# Nanobody replacements at the surface of an XRE family regulator

An asparagine at the end of a helix, just before a glycine-containing loop, marked the site examined on this XRE family transcriptional regulator from Eubacteriales. The binder was a nanobody (VHH). All structures and effects described here were predicted by a structural model and, though plausible, remain unverified by experiment.

Target sequence: MITIKANLLKGKRALNGLTQKNIAEMIGVSEKTYNHKEAGKIKFKVDEIILLSSVFNLNISEINKIFFNNKLPNV

Starting nanobody: EVQLVESGGGLVQPGGSLTLSCAASGFTLSDFRVAWYRQAPGKKRELVAYINTNSLASYMKSVKGRFTISRDNAKNSVYLQMNSLRAEDTAVYYCAAGSERGLFEYWGQGTLVTVSS

In silico complex, binder last:
């Protein structure tokens, strides 16, 4: 089971000066739904991970750490 | 002196188009994330569009498909192309810039866009 690093994700969003409402609108979910996803209570879809990675300018190491608990091979 | 200056606002009819410019002086805008915000009378300021340091653009739902944010590093500027304008787009538009690890620390004075018959 893959568990996201919720505190790291929250930190990246905050460092980018973006609210949970901003991100929710970008990925097409309600603010409540995004709040639950960021807290790790609901899974992100692959397309959502790709979009967030681009919005926060994450490199592959950060993507692996935040969303995949460092379980992606060969990174 | 460090500043951001918006330009290109004006009066336009519904369905029309307008291009806003945000020019930076005193710093290199390509190192910064840039956002356009707007504030209509009696409403709080809201995010409209966002472009990261790698020129990836993101948009709020109300403007997606109609507005395009872009960056021209040679001119040290960011643009907001606004198409299919509606009365609800009437607002003062602000550009804001923030470093990768910071909040939006630089703000322009704003440029007024009025969409009216």
């Amino acid at each position: 089971m893959i568990t996201i690093k919720a505190n790291l994700l929250k930190g990246k969003r905050a460092l980018n000066g973006l609210t949970q409402k901003n991100i929710a609108e970008m990925i097409g979910v309600s603010e409540k739904t995004y709040n639950h996803k960021e807290a790790g209570k609901i899974k992100f879809k692959v397309d959502e991970i790709i979009l967030l990675s681009s919005v926060f300018n994450l490199n592959i190491s950060e993507i692996n750490k935040i969303f995949f608990n460092n379980k992606l091979p060969n990174v | 002196e460090v500043q951001l200056v918006e330009s290109g606002g004006g009066l336009v009819q519904p369905g029309g188009s307008l291009t806003l410019s945000c020019a930076a002086s005193g710093f290199t805008l390509s190192d910064f994330r840039v956002a356009w915000y707007r504030q209509a009378p009696g409403k709080k300021r809201e995010l409209v569009a966002y472009i990261n340091t790698n020129s990836l653009a993101s948009y709020m739902k109300s403007v997606k498909g109609r507005f395009t944010i872009s960056r021209d590093n040679a001119k040290n500027s960011v643009y907001l192309q606004m198409n299919s304008l509606r009365a609800e787009d009437t607002a003062v538009y602000y550009c804001a810039a923030g470093s990768e690890r910071g909040l939006f620390e630089y703000w322009g004075q704003g440029t007024l866009v009025t969409v009216s018959s």

Numbering is sequential along each chain and follows no antibody scheme. The asparagine, target Asn16, shared the site with nonpolar Leu18, Met26, Leu51 and Val55, and with polar residues including Ser54 and Asn57. Each design was made from and compared with the current lead, initially the starting nanobody.

## Y50T

Y50T, in CDR2, was predicted to diminish binding. Tyr50 had hydrogen-bonded to target Asn16 and the Val55 backbone while resting against Val55. The threonine design could not be placed reliably, perhaps because so short a side chain could not bridge these partners.

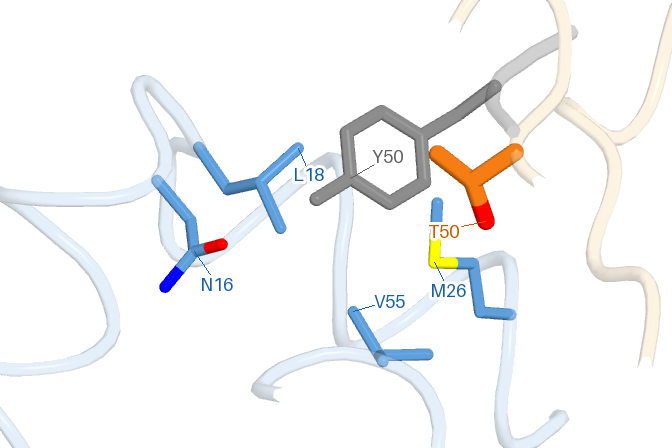
Y50T with target Asn16, Leu18, Met26 and Val55; close-ups show the old side chain in gray, the new in orange and target residues in blue. In every panel, a dashed line is a polar contact in that particular model; a bond that most other predictions lack is treated as absent in the text.

## G102F

Computed binding went down with G102F in CDR3. Gly102 had only grazed target Leu15, and the new design had no dependable bound geometry. The ring may have lacked room, or the loop may have needed glycine's flexibility.

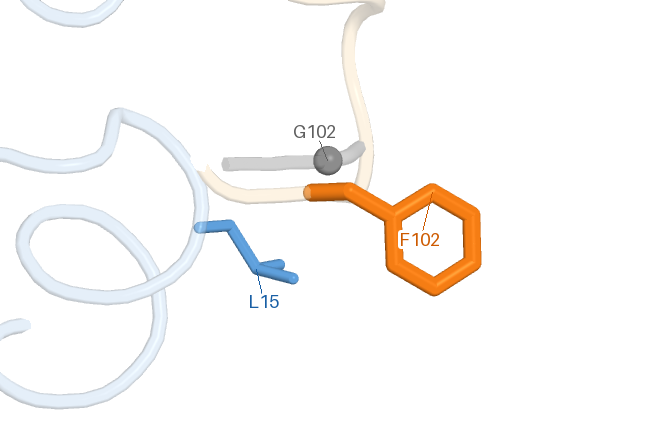
G102F laid onto the lead's pose, near target Leu15.

## R33S

The CDR1 replacement R33S was predicted to be deleterious. Arg33 had lain against target Asn16 and hydrogen-bonded to its backbone. Serine probably lacked the reach to do both, although the variant's position was uncertain.

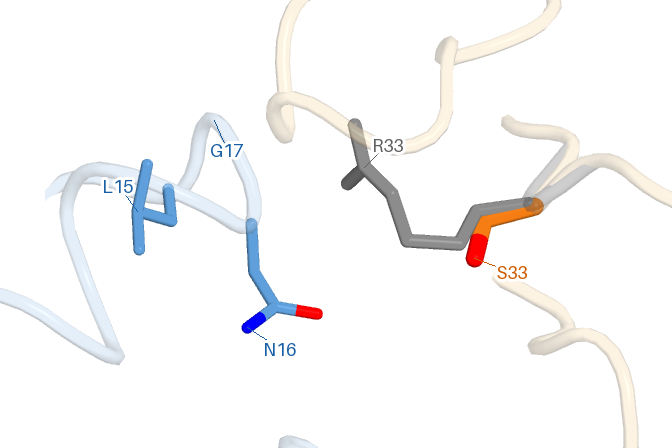
R33S superimposed on the lead's pose, with target Leu15, Asn16 and Gly17.

## R33W

R33W was predicted to destabilize the complex, and no convincing arrangement emerged. Bulk alone apparently could not substitute for arginine, whose flexible chain and hydrogen-bond donors had engaged target Asn16.

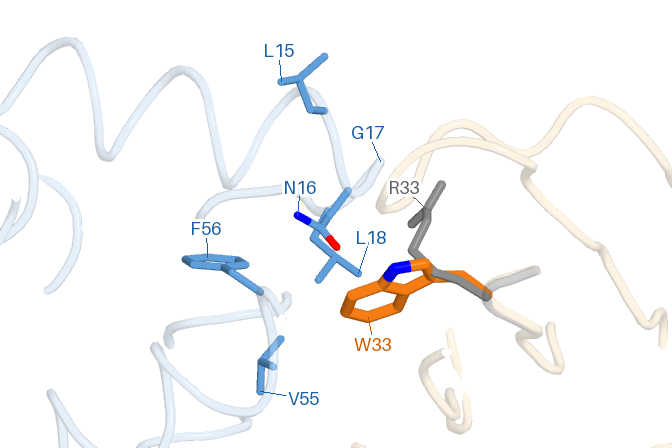
R33W laid onto the lead's pose, among target Leu15, Asn16, Gly17, Leu18, Val55 and Phe56.

## F104P

Predicted binding was reduced by F104P in CDR3. Phe104 had covered target Gly17, where the absence of a side chain lets a flat ring approach the backbone. Proline removed that ring and may have distorted the loop, but its contacts were unresolved.

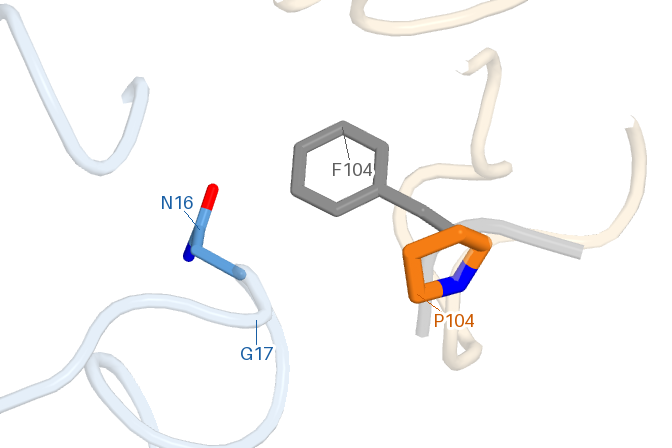
F104P overlaid on the lead's pose, beside target Asn16 and Gly17.

## N52Q

N52Q, in CDR2, was predicted to be roughly neutral and was not kept. Asn52 had hydrogen-bonded to the backbone of target Ser54. The longer glutamine instead bonded to target Asn16 and the Val55 backbone, and touched Asn57. Meanwhile, binder Tyr50 lost its bond to Val55, and binder Thr53 its bond to Asn57, so gains and losses seem to have cancelled.

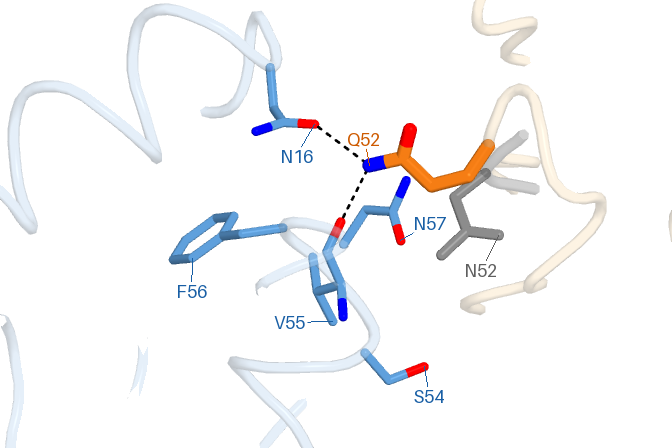
N52Q with target Asn16, Ser54, Val55, Phe56 and Asn57.

## F104M

With F104M, computed binding fell. The model gave no trustworthy placement, but the result suggested that a flexible nonpolar chain was a poor substitute for an aromatic face over target Gly17.

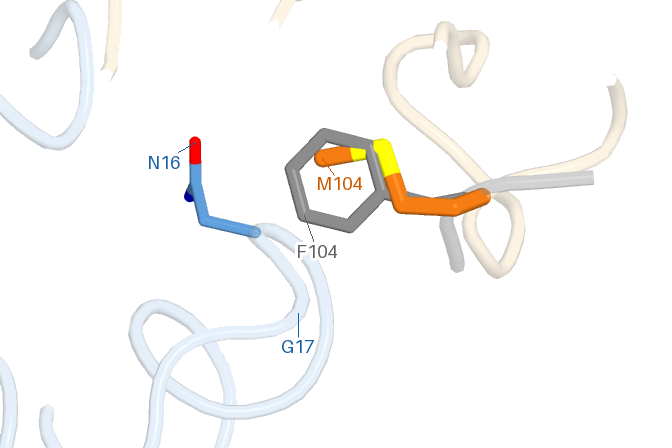
F104M laid onto the lead's pose, with target Asn16 and Gly17.

## N52D

N52D was predicted to diminish binding, and left the docking uncertain. Aspartate resembles asparagine in shape but is charged and has no side-chain donor, which may have cost the hydrogen bond to the backbone of target Ser54.

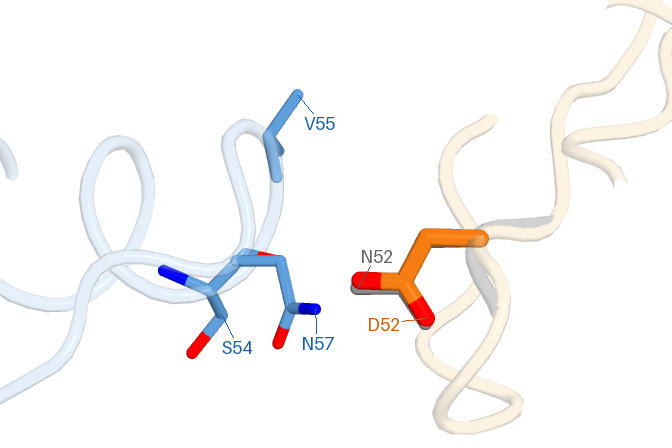
N52D superimposed on the lead's pose, near target Ser54, Val55 and Asn57.

## S58Q

S58Q, in CDR2, was predicted to boost binding, and this design became the current lead. Ser58 had touched only target Met26, whereas glutamine also reached Leu51 and Val55. Its extra methylene groups plausibly covered more of this nonpolar helical surface. The gain came despite binder Arg101 now lying near the like charge of target Lys12.

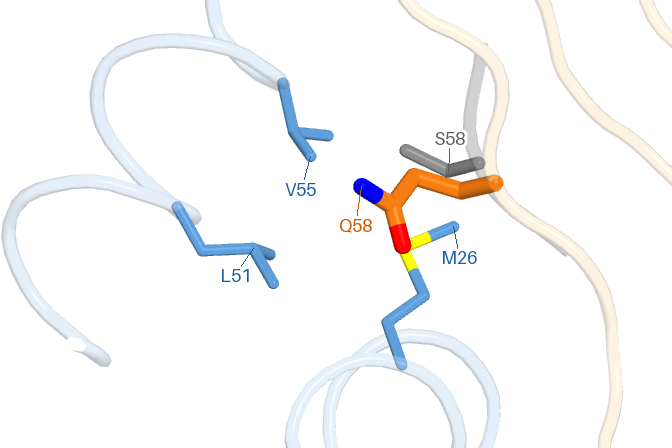
S58Q with target Met26, Leu51 and Val55.

## R33N on the S58Q background

Predicted binding was reduced by R33N. In the current lead, Arg33 lay against target Asn16 and bonded to both its backbone and its side chain; asparagine bonded to target Asn57 instead. Binder Leu103 gained a backbone hydrogen bond with target Leu15, and the like charges separated, but neither change appeared to make up for releasing Asn16.

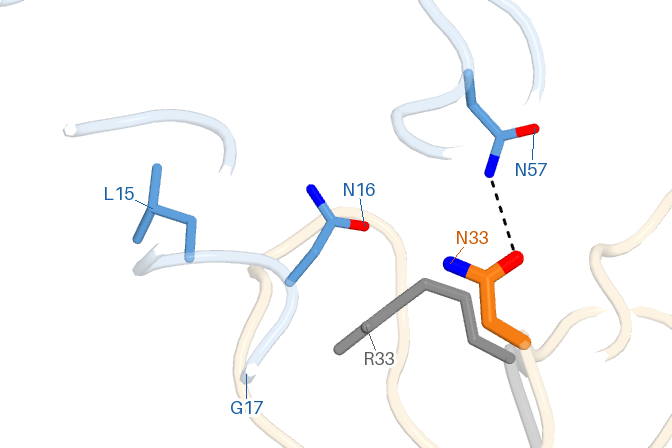
R33N with target Leu15, Asn16, Gly17 and Asn57.

## Y50V

Computed binding dropped sharply with Y50V. In this lead, Tyr50 nestled against target Leu18, Met26 and Val55 and bonded to the Val55 backbone. The valine design found no credible fit. As with threonine, a short branched side chain probably replaced neither the ring's surface nor its distant hydroxyl.

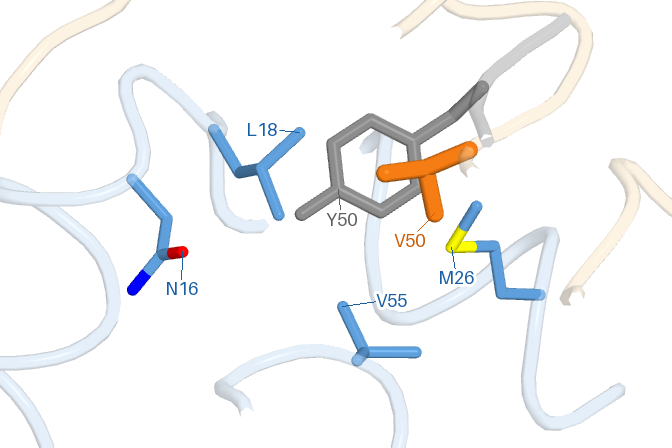
Y50V with target Asn16, Leu18, Met26 and Val55.

## E100T

The CDR3 replacement E100T was predicted to stabilize the complex and was carried forward with S58Q. Glu100 had hydrogen-bonded to target Asn57, while threonine simply rested against it. Binder Leu103 gained a backbone-to-backbone bond with target Leu15, although binder Gln58 lost touch with Val55. The smaller, uncharged residue may have let CDR3 settle more favorably.

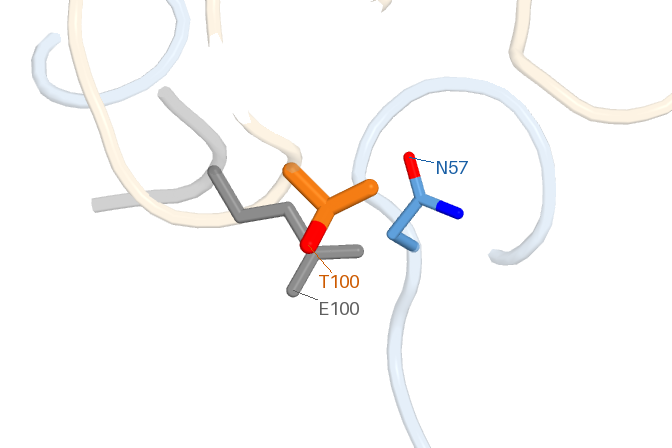
E100T beside target Asn57.

## R33N on the S58Q/E100T background

On the new lead, R33N was again predicted to be deleterious. Asparagine now hydrogen-bonded to target Asn16 as well as Asn57, yet lacked arginine's packing against Asn16 and its bond to that residue's backbone. Reaching the side chain alone seemed insufficient.

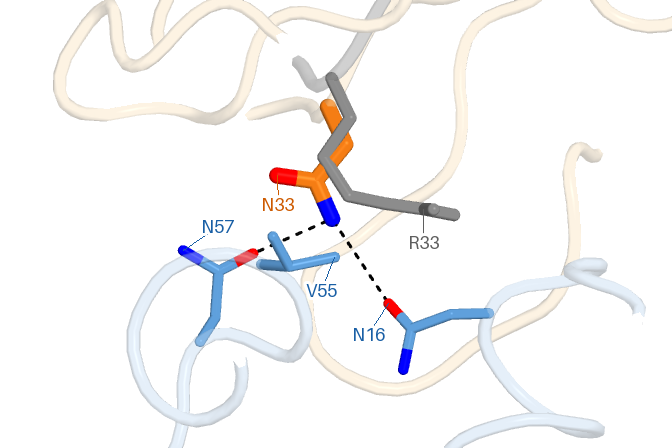
R33N with target Asn16, Val55 and Asn57.

## L56V

Predicted binding was improved by L56V in CDR2, which joined the current lead. Leu56 had merely brushed target Ser54 and Val55, and valine only skimmed Ser54. The benefit was probably indirect: binder Asn52 added a hydrogen bond to the Ser54 side chain, and binder Gln58 regained contact with Val55, as though the smaller neighbor had eased their approach.

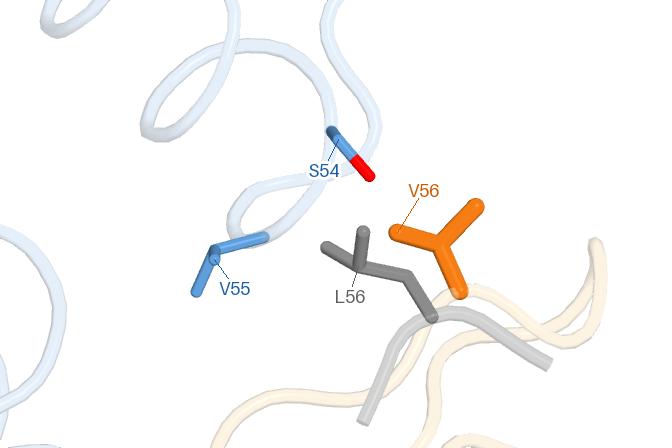
L56V near target Ser54 and Val55.

## R101L

Computed binding went down with R101L in CDR3. Neither arginine nor leucine made a persistent contact with the target, so the contacts did not explain the result.

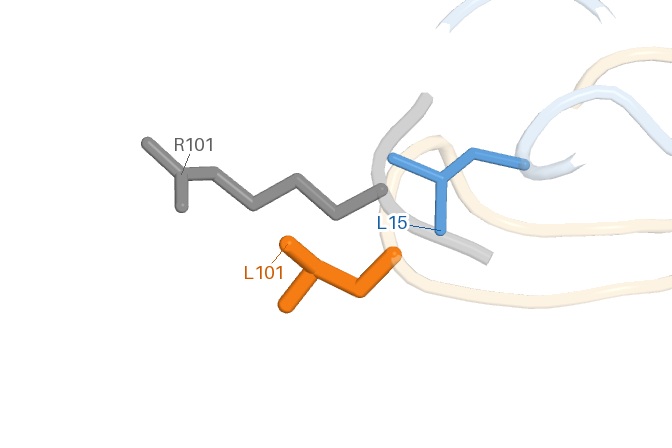
R101L with target Leu15.

## G98R

G98R, in CDR3, was predicted to destabilize the complex severely. Gly98 had made no lasting contact, whereas arginine pressed against target Asn16 and Gly17. Binder Arg33 lost its bond to the Asn16 backbone and gained bonds to target Asn57 and the Phe56 backbone, while binder Tyr37 bonded to the Gly17 backbone. Binder Tyr50 and Thr100 lost their packing against target Met26 and Asn57, respectively. The added bulk apparently bought new contacts by displacing more useful ones.

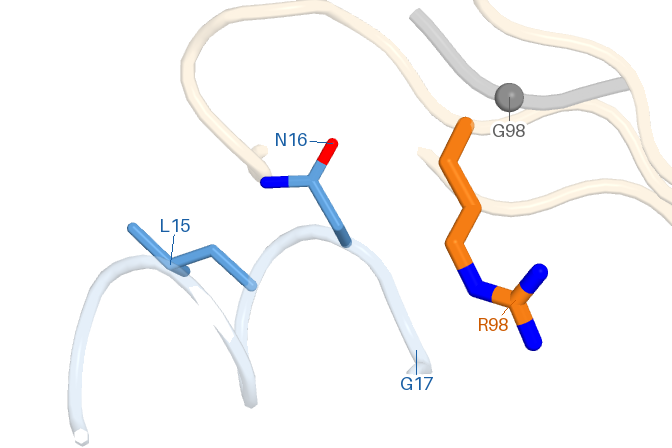
G98R with target Leu15, Asn16 and Gly17.

## L56V/S58Q/E100T

The best design of the series carried L56V/S58Q/E100T. Its predicted binding was greatly improved over the start, and its interface was modelled with moderate confidence.

Final nanobody: EVQLVESGGGLVQPGGSLTLSCAASGFTLSDFRVAWYRQAPGKKRELVAYINTNSVAQYMKSVKGRFTISRDNAKNSVYLQMNSLRAEDTAVYYCAAGSTRGLFEYWGQGTLVTVSS

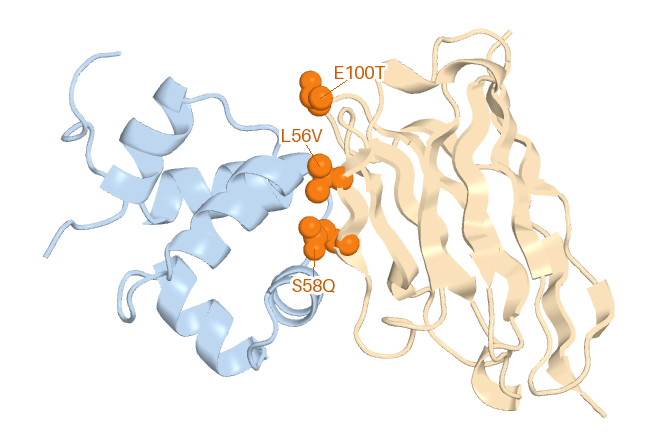
The final complex, with the target pale blue, the binder pale orange and the L56V/S58Q/E100T side chains as orange spheres.

## What the predictions favored

The predictions favored a binder with Arg33 reaching both the backbone and the side chain of target Asn16, Tyr50 combining nonpolar packing with a bond to the Val55 backbone, and Phe104 covering Gly17. A neutral amide suited binder position 52, and the longer Gln58 suited the target patch of Met26, Leu51 and Val55. Compact valine and threonine were preferred at binder positions 56 and 100, possibly for their effects on neighbors. Framework Leu47, Met60 and Lys61 met the target helix bearing Asn22, Glu25 and Met26, but were never varied.

The computed outcomes argued against shortening Arg33 or Tyr50, putting tryptophan at position 33 or aspartate at 52, removing the ring of Phe104, or exchanging Arg101 for leucine. They also disfavored bulky replacements for the CDR3 residues Gly98 and Gly102, even where new contacts formed.